Researcher: The target is a DUF4365 domain-containing protein from Gammaproteobacteria.

Target sequence: MYTSDEIYIWFRDNLKRKLENTSIEDFSNAWSNGLANKTNFYRQFFEGLVDGSSRFIGYEQFRIDITIYDQEQIPLVLIETENNHQDASTEVDQLCCFHAPLKVLVLSCAWYDSEREKWLHHWQKIIEKYNAAYPTNSKFCIVVGEWGRGKPDDEILRYYLITLSSNGSIFEDLVWQLQ

Starting minibinder: SLLEALQAEMEPRFRAVERERGVVLSDEKLQEAIRQGAIRFMFRSPAKNVDNLTEEQKQLMQKIVEEQVDIAQ

Here is the predicted structure of the unmutated complex.
Amino acid sequence: MYTSDEIYIWFRDNLKRKLENTSIEDFSNAWSNGLANKTNFYRQFFEGLVDGSSRFIGYEQFRIDITIYDQEQIPLVLIETENNHQDASTEVDQLCCFHAPLKVLVLSCAWYDSEREKWLHHWQKIIEKYNAAYPTNSKFCIVVGEWGRGKPDDEILRYYLITLSSNGSIFEDLVWQLQ
Amino acid sequence: SLLEALQAEMEPRFRAVERERGVVLSDEKLQEAIRQGAIRFMFRSPAKNVDNLTEEQKQLMQKIVEEQVDIAQ
Repeated sequence: MYTSDEIYIWFRDNLKRKLENTSIEDFSNAWSNGLANKTNFYRQFFEGLVDGSSRFIGYEQFRIDITIYDQEQIPLVLIETENNHQDASTEVDQLCCFHAPLKVLVLSCAWYDSEREKWLHHWQKIIEKYNAAYPTNSKFCIVVGEWGRGKPDDEILRYYLITLSSNGSIFEDLVWQLQ
Repeated sequence: SLLEALQAEMEPRFRAVERERGVVLSDEKLQEAIRQGAIRFMFRSPAKNVDNLTEEQKQLMQKIVEEQVDIAQ
């Protein structure tokens, strides 16, 4: 009985709650050590969104990094994490090949506004190509973790959601910022 | 916590920069600048405690202190 809107709202609300309850130490461990491997951080992070009774989490199911399931093992959220936005088009293609009400790309990046706009439009074109071939009612969103915006006086950790609609609209929602 | 330890480590450096520049920050602004400096140090450095900081880490810390005083002014 799940609409894409209901799953998106559930995901957004739980994402915000989890971000608010994540310590500065945990964020800094994921972002600071030069290892750039945030996959383990995000797996543990998204485990905090599920209760183990109505929602469940799985890893590497059909090569999708993280999947959130219902009680009948029906995929609700497909999640790919990528630490480099320049390499993320493959993950966008991959997410478009599978059926679920919500598809999520998680990026950890520091990009200028013009670079962000370029990549968002490129990924939007990929999504539009798939939707034209195989119409779907699924939502596609991007969770962006961003340290700064390329300026020293704006160096702060932010998380926001970007929704890419089938009509080309791009909506951005700041869900958390390091205080 | 590491954040609290870094704030304590960085506070004298903030006060020294205030003296050198002739800057007077309110107590509230100073404590916020120190907190922001400690957070930035945690994100820019793999240090897990304040013991045995390398010379490179000390230079980074000083750079961050100077940046945060500039922002707080």

Modeller: All structures and outcomes here are computed, and none has been confirmed by experiment.

Researcher: If we introduce K48R into the binder, should we expect an improvement?

Modeller: Yes, an improvement is expected. Lys48, in a binder loop, hydrogen-bonds to the target's Asn29. Arginine keeps that bond and also reaches Ser28 and Ser32, probably because its broad guanidinium group can donate hydrogen bonds in several directions. This variant becomes the template, the best design so far, on which the next round builds.

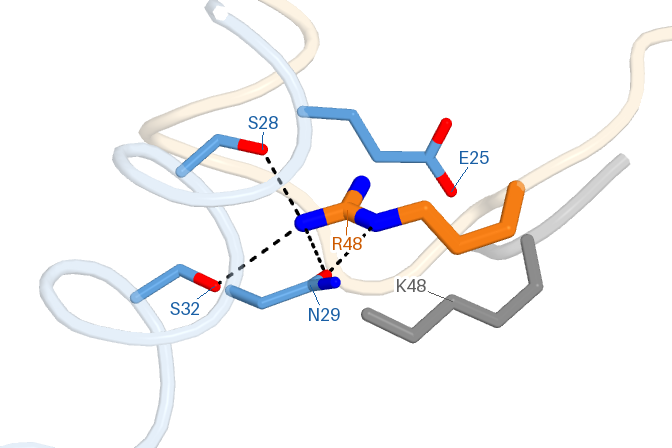
K48R near target Ser28, Asn29 and Ser32, with the old side chain gray, the new one orange and target residues blue. The close-ups each come from a single predicted structure, whose polar contacts are dashed; some don't hold up in repeat predictions, and the text doesn't count them.

Researcher: With R40W, M42R and F43V, is binding tightened or loosened?

Modeller: Greatly loosened, by the look of the prediction, which finds no reliable pose. All three sit in the binder's second helix. In the template, Arg40 forms a salt bridge with the target's Glu155, and Met42 lies against its Ile24, Glu25 and Ser28. Phe43 nestles among target Phe27, Ser28, Trp31, Trp147, Leu157 and Leu178, a mostly hydrophobic pocket. Any of these substitutions could be responsible.

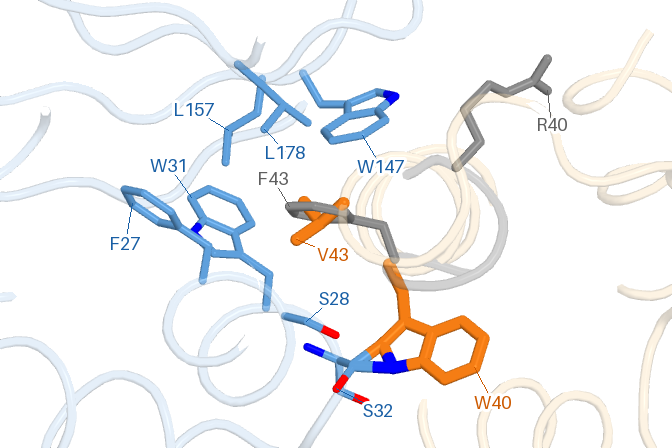
F43V and R40W, with target Phe27, Trp31, Trp147 and Leu157.

Researcher: Do F43L, R48A and I71M leave binding unchanged?

Modeller: No, predicted binding drops sharply, with no dependable placement. Leucine lacks Phe43's flat ring, alanine cannot make Arg48's hydrogen bonds, and methionine replaces Ile71, which touches the target's Asp153 from the binder's third helix. Their effects cannot be separated.

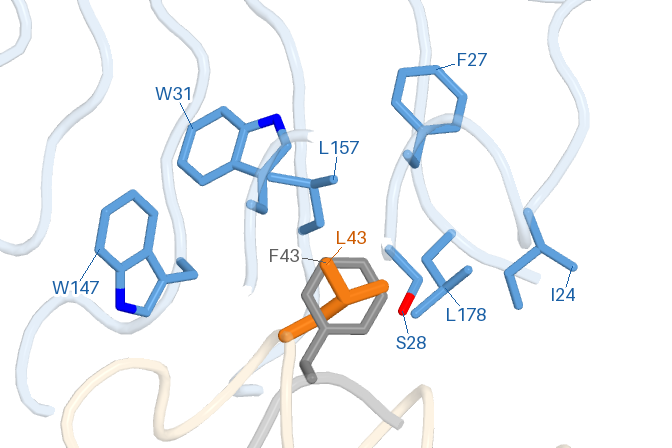
F43L, with target Phe27, Trp31, Trp147 and Leu178.

Researcher: Should we expect V23I, E32K and D70A to improve the binder?

Modeller: Yes, improvement is expected, and all three enter the template. They lie in a loop, the second helix and the third helix respectively, with no persistent target contact before or after. Binder Arg40 gains a contact with target Pro152. Removing two acidic side chains might suit this acidic target, but the contacts do not establish a cause.

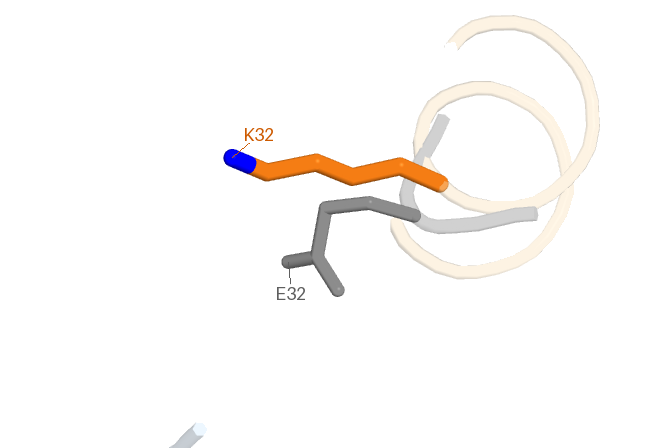
E32K, with no target residue close enough to be drawn.

Researcher: With L2F, F43N and I71L, does binding tighten or loosen?

Modeller: It loosens greatly in the model, and the binder docks differently. Asn43 touches the target's Trp31 and hydrogen-bonds to its backbone and to Lys38, giving up Phe43's other pocket contacts. Binder position 2 loses a faint contact with target Glu25, and position 71 leaves target Pro152 and Asp153. A small polar amide plausibly suits the pocket poorly, though it is not tested alone.

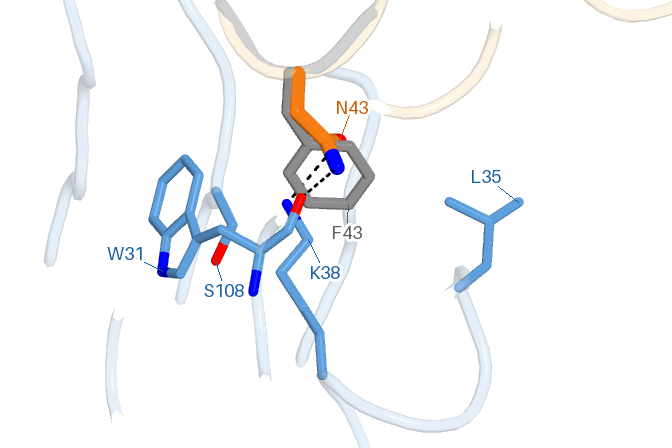
F43N, with the old binder laid onto the new pose, near target Trp31, Leu35 and Lys38.

Researcher: Do L6V, Q7K and R19A leave binding unchanged?

Modeller: No, predicted binding goes up, and these join the template. All are in the binder's first helix, without lasting target contact in either form. Binder Arg48 even loses its bonds to target Ser32 and the Ser28 backbone, while still bonding to Ser28 and Asn29. The contacts do not explain the gain.

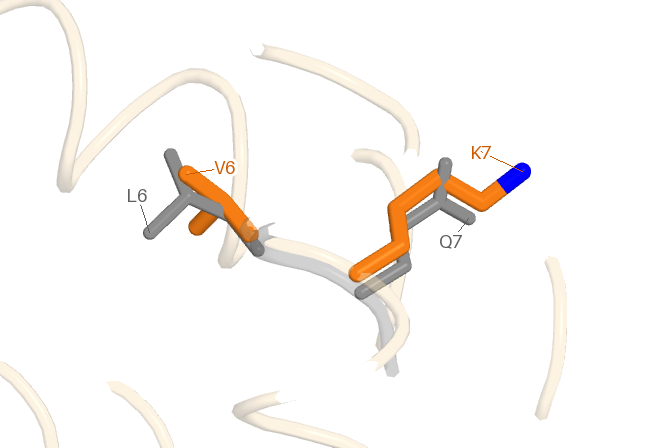
L6V and Q7K, with no target residue near enough to be shown.

Researcher: If we introduce R40F, R48T and E67L, should the binder improve?

Modeller: No, expect a steep decline, with no credible pose. Phenylalanine cannot replace Arg40's salt bridge to target Glu155, and threonine has far less reach than Arg48. Glu67, in the binder's third helix, normally rests against target Pro152. Several contacts are at stake together.

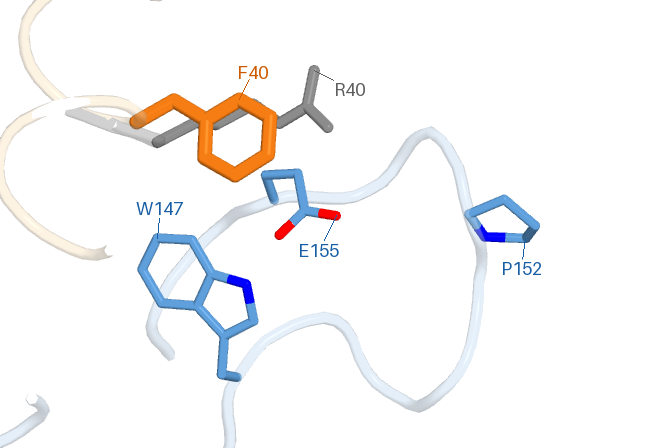
R40F, with target Trp147, Pro152 and Glu155.

Researcher: With I71L alone, is binding tightened or loosened?

Modeller: Seemingly neither, in the prediction, so the template keeps Ile71. Leucine touches the target's Pro152 and Asp153 just as isoleucine does, suggesting that this loop accepts either branching pattern. That makes I71L a less likely cause of the fifth round's decline.

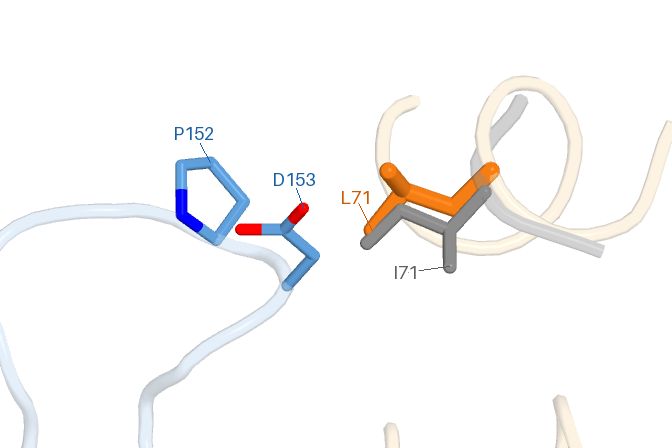
I71L, with target Pro152 and Asp153.

Researcher: Do L2K, R48A and V69I leave binding unchanged?

Modeller: No, predicted binding goes down. Binder Lys2 preserves Leu2's backbone hydrogen bond and packing with target Glu25, and position 69 stays clear of the interface. Ala48, however, loses the bonds to target Ser28 and Asn29. Binder Met42 also slips off Ser28, while Pro46 gains contact with target Ser32. Losing the arginine is the likeliest cause, consistent with the first round, although it is not isolated.

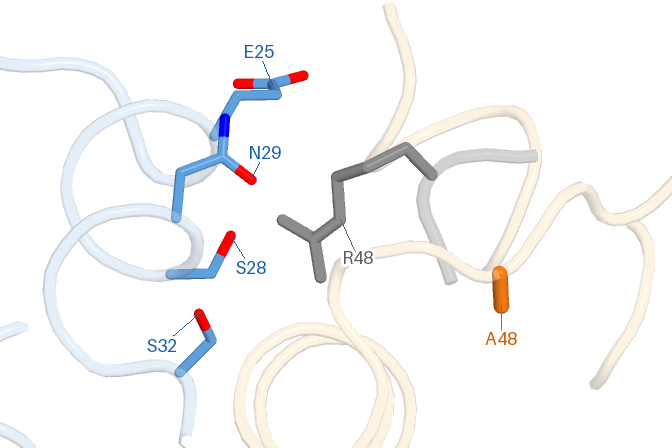
R48A, with target Glu25, Ser28, Asn29 and Ser32.

Researcher: Should we expect E67L by itself to improve the binder?

Modeller: No, expect a large decline. Leucine does not maintain Glu67's contact with target Pro152. Binder Arg40 also loses Pro152, and binder Gln36 loses its hydrogen bond to the target's Glu155 backbone. Glutamate may help position its neighbours against this loop, a job that a hydrophobic side chain apparently cannot take over.

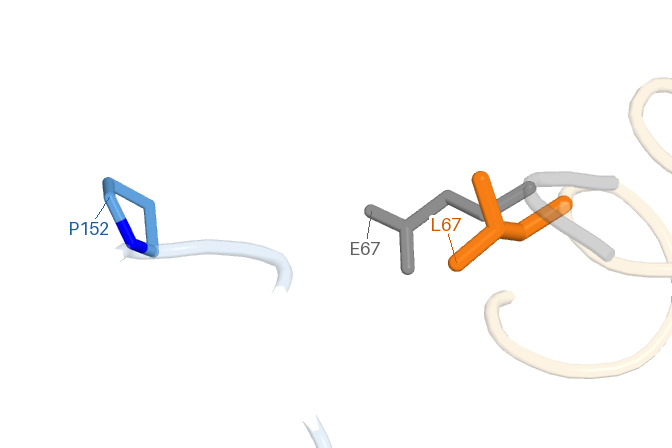
E67L, with target Pro152.

Researcher: With L3P, M42E and F43H, is binding tighter or looser?

Modeller: Much looser, going by the prediction, and no pose is convincing. Binder Leu3 makes a backbone hydrogen bond to target Glu25, which proline, lacking an amide hydrogen, could disturb. Binder Glu42 would bring negative charge near that same glutamate, and His43 would put a smaller, polar ring in the pocket. Each is a plausible liability.

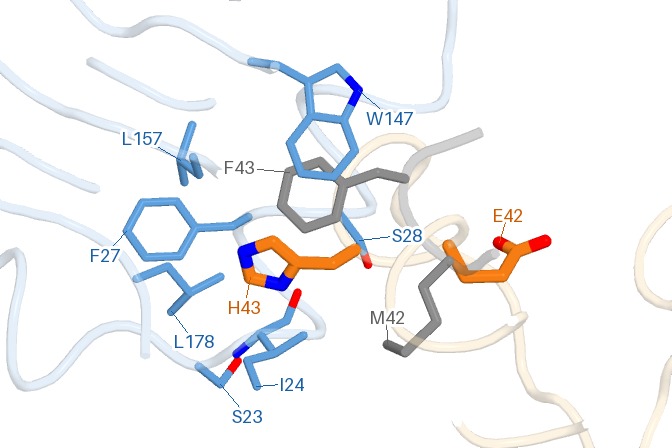
F43H and M42E, laid onto the template's pose, with target Ile24, Phe27, Ser28 and Trp147.

Researcher: Does F43I alone leave binding unchanged?

Modeller: No, predicted binding falls steeply, and the binder has no trustworthy pose. This isolates the pocket residue. Isoleucine is hydrophobic too, but it is shorter and branches near the backbone. The target's Phe27, Trp31 and Trp147 therefore seem to need the shape and reach of a phenyl ring as well as a nonpolar surface.

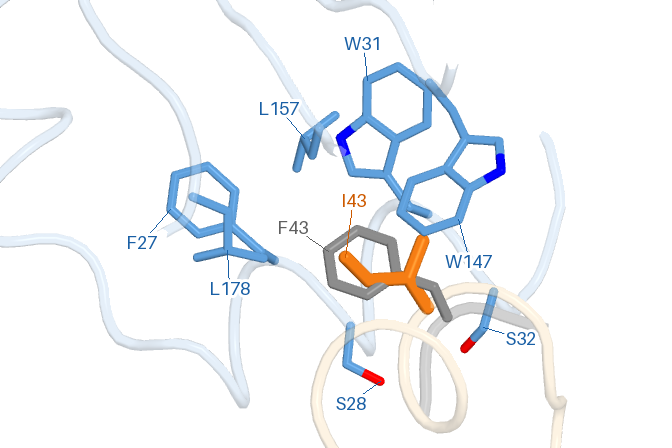
F43I, with target Phe27, Trp31, Trp147 and Leu157.

Researcher: If we introduce L3Y, R35H and E67D, should we expect improvement?

Modeller: No, expect a decline. Binder Tyr3 keeps the backbone bond to target Glu25 and adds contact with Ile24. In the second helix, His35 keeps Arg35's bond to the target's Gln179 backbone and leans against that residue, while Ile39 gains target Leu178. But Asp67 loses target Pro152, as do binder Arg40 and Ile71, and Gln36 loses its bond to target Glu155. The resemblance to E67L suggests that position 67 needs glutamate's length, with charge alone being insufficient.

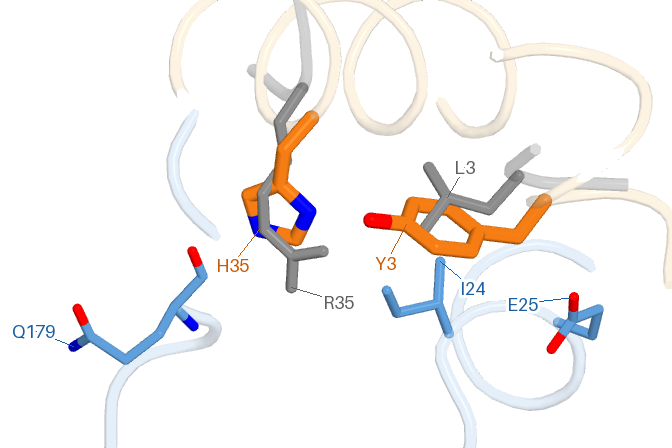
L3Y and R35H, with target Ile24, Glu25 and Gln179.

Researcher: With R40G, R44Y and I71T, is binding tightened or loosened?

Modeller: Loosened drastically, by the look of the model, which cannot place the binder reliably. Binder Arg40 and Arg44 both form salt bridges with target Glu155, and neither replacement is charged. Glycine may also weaken the helix, and threonine offers target Pro152 less nonpolar surface than Ile71. The blame cannot be divided.

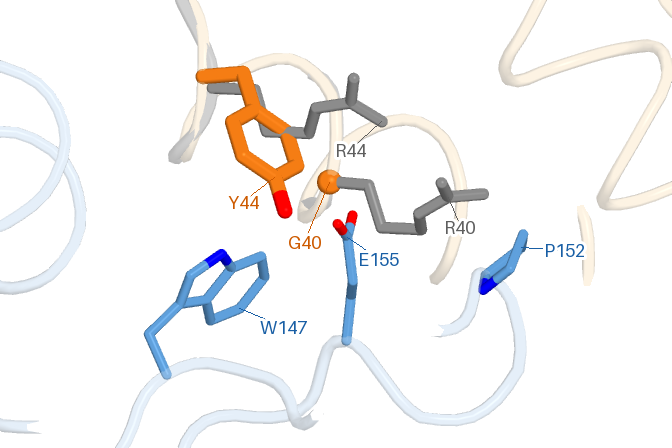
R44Y and R40G, laid onto the template's pose, with target Trp147, Pro152 and Glu155.

Researcher: Does R40L on its own leave binding unchanged?

Modeller: No, predicted binding goes down a long way. Leucine still touches the target's Glu155 and picks up Trp147, but loses the salt bridge and the Pro152 contact. Binder Glu67 also leaves target Pro152, and Ile71 leaves Asp153. New hydrophobic contact apparently cannot compensate for a long, positive side chain beside this acidic loop.

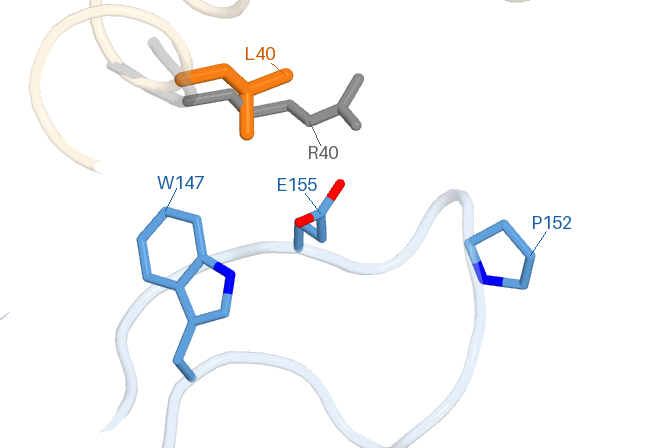
R40L, with target Trp147, Pro152 and Glu155.

Researcher: Should L2R, L3A and P46S improve the binder?

Modeller: No, expect a severe decline, without a well-defined pose. Binder Leu2 and Leu3 hydrogen-bond to target Glu25 through their backbones, while Pro46, in a loop, only grazes target Ser32. The replacements could in principle keep those bonds, so the contacts offer little explanation. Altered helix packing or a more flexible loop might contribute.

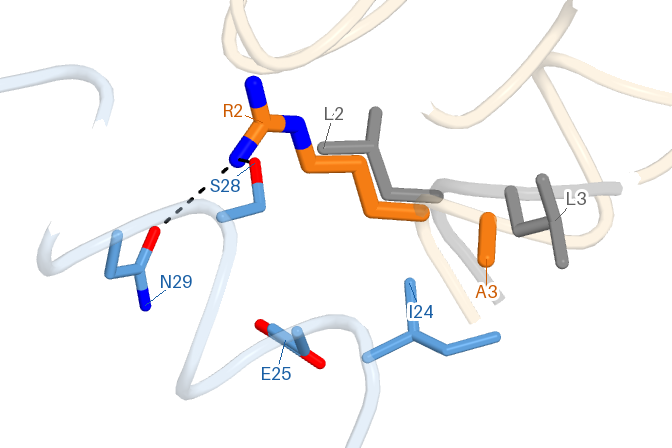
L2R and L3A, with target Ile24, Glu25, Ser28 and Asn29.

Researcher: With L2K, I39L and F43W, does binding tighten or loosen?

Modeller: It is predicted to loosen greatly, with no reliable docking. Binder Lys2 kept its contacts in the ninth round, which points toward the other substitutions. Leucine reshapes Ile39's contact with target Ile24, and tryptophan may be too bulky for Phe43's pocket, but neither is tested alone.

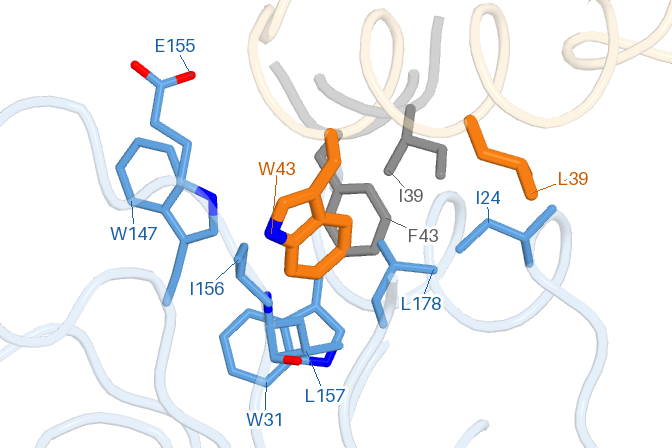
F43W and I39L, with target Ile24, Trp31, Trp147 and Leu178.

Researcher: Do L3V, R40M and F43S leave binding unchanged?

Modeller: No, predicted binding drops sharply, and no pose is dependable. Valine shortens binder Leu3, methionine removes the charge that Arg40 offers target Glu155, and serine would leave Phe43's pocket largely empty. The single substitutions at positions 40 and 43 suggest that either of the last two could suffice.

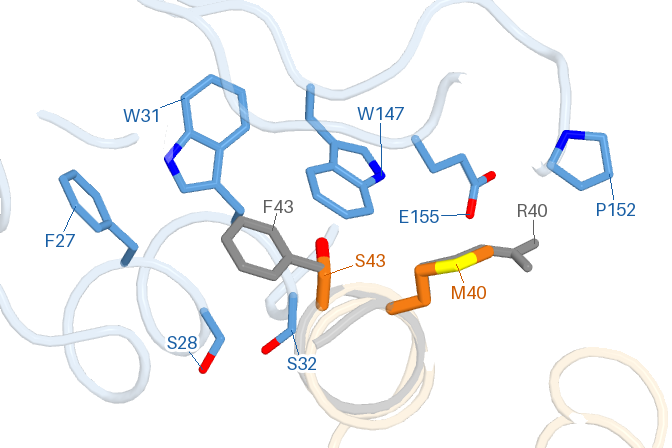
F43S and R40M, laid onto the template's pose, with target Phe27, Trp31, Trp147 and Glu155.

Researcher: Which design is best overall?

Modeller: The template from the sixth round, carrying L6V, Q7K, R19A, V23I, E32K, K48R and D70A. It is predicted to bind far better than the starting design, with a confidently modelled interface.

Final sequence: SLLEAVKAEMEPRFRAVEAERGIVLSDEKLQKAIRQGAIRFMFRSPARNVDNLTEEQKQLMQKIVEEQVAIAQ

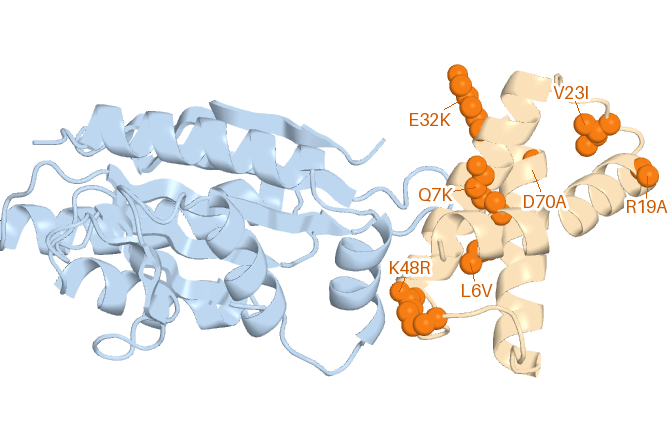
The final complex, with the target pale blue, the binder pale orange and side chains that differ from the start as orange spheres.

Researcher: What does this target want from a binder?

Modeller: The predictions favor phenylalanine at binder position 43, filling the pocket around target Phe27, Trp31 and Trp147. They favor arginine at 40 to pair with target Glu155, glutamate at 67 beside target Pro152, and arginine at 48 to hydrogen-bond with target Ser28 and Asn29. Binder position 71 accepts isoleucine or leucine.

Other contacts look worth keeping, though none is tested singly: binder Arg44's salt bridge to target Glu155, hydrophobic Ile39 and Met42 against target Ile24, and the hydrogen bonds from binder Leu2 and Leu3 to target Glu25, Arg35 to target Gln179, and Gln36 to target Glu155.

The predictions disfavor replacing Phe43, even with another hydrophobic residue, removing the charge at 40, shortening 48, or making 67 shorter or nonpolar. Substitutions away from the interface can help, but the contacts give no rule for choosing them.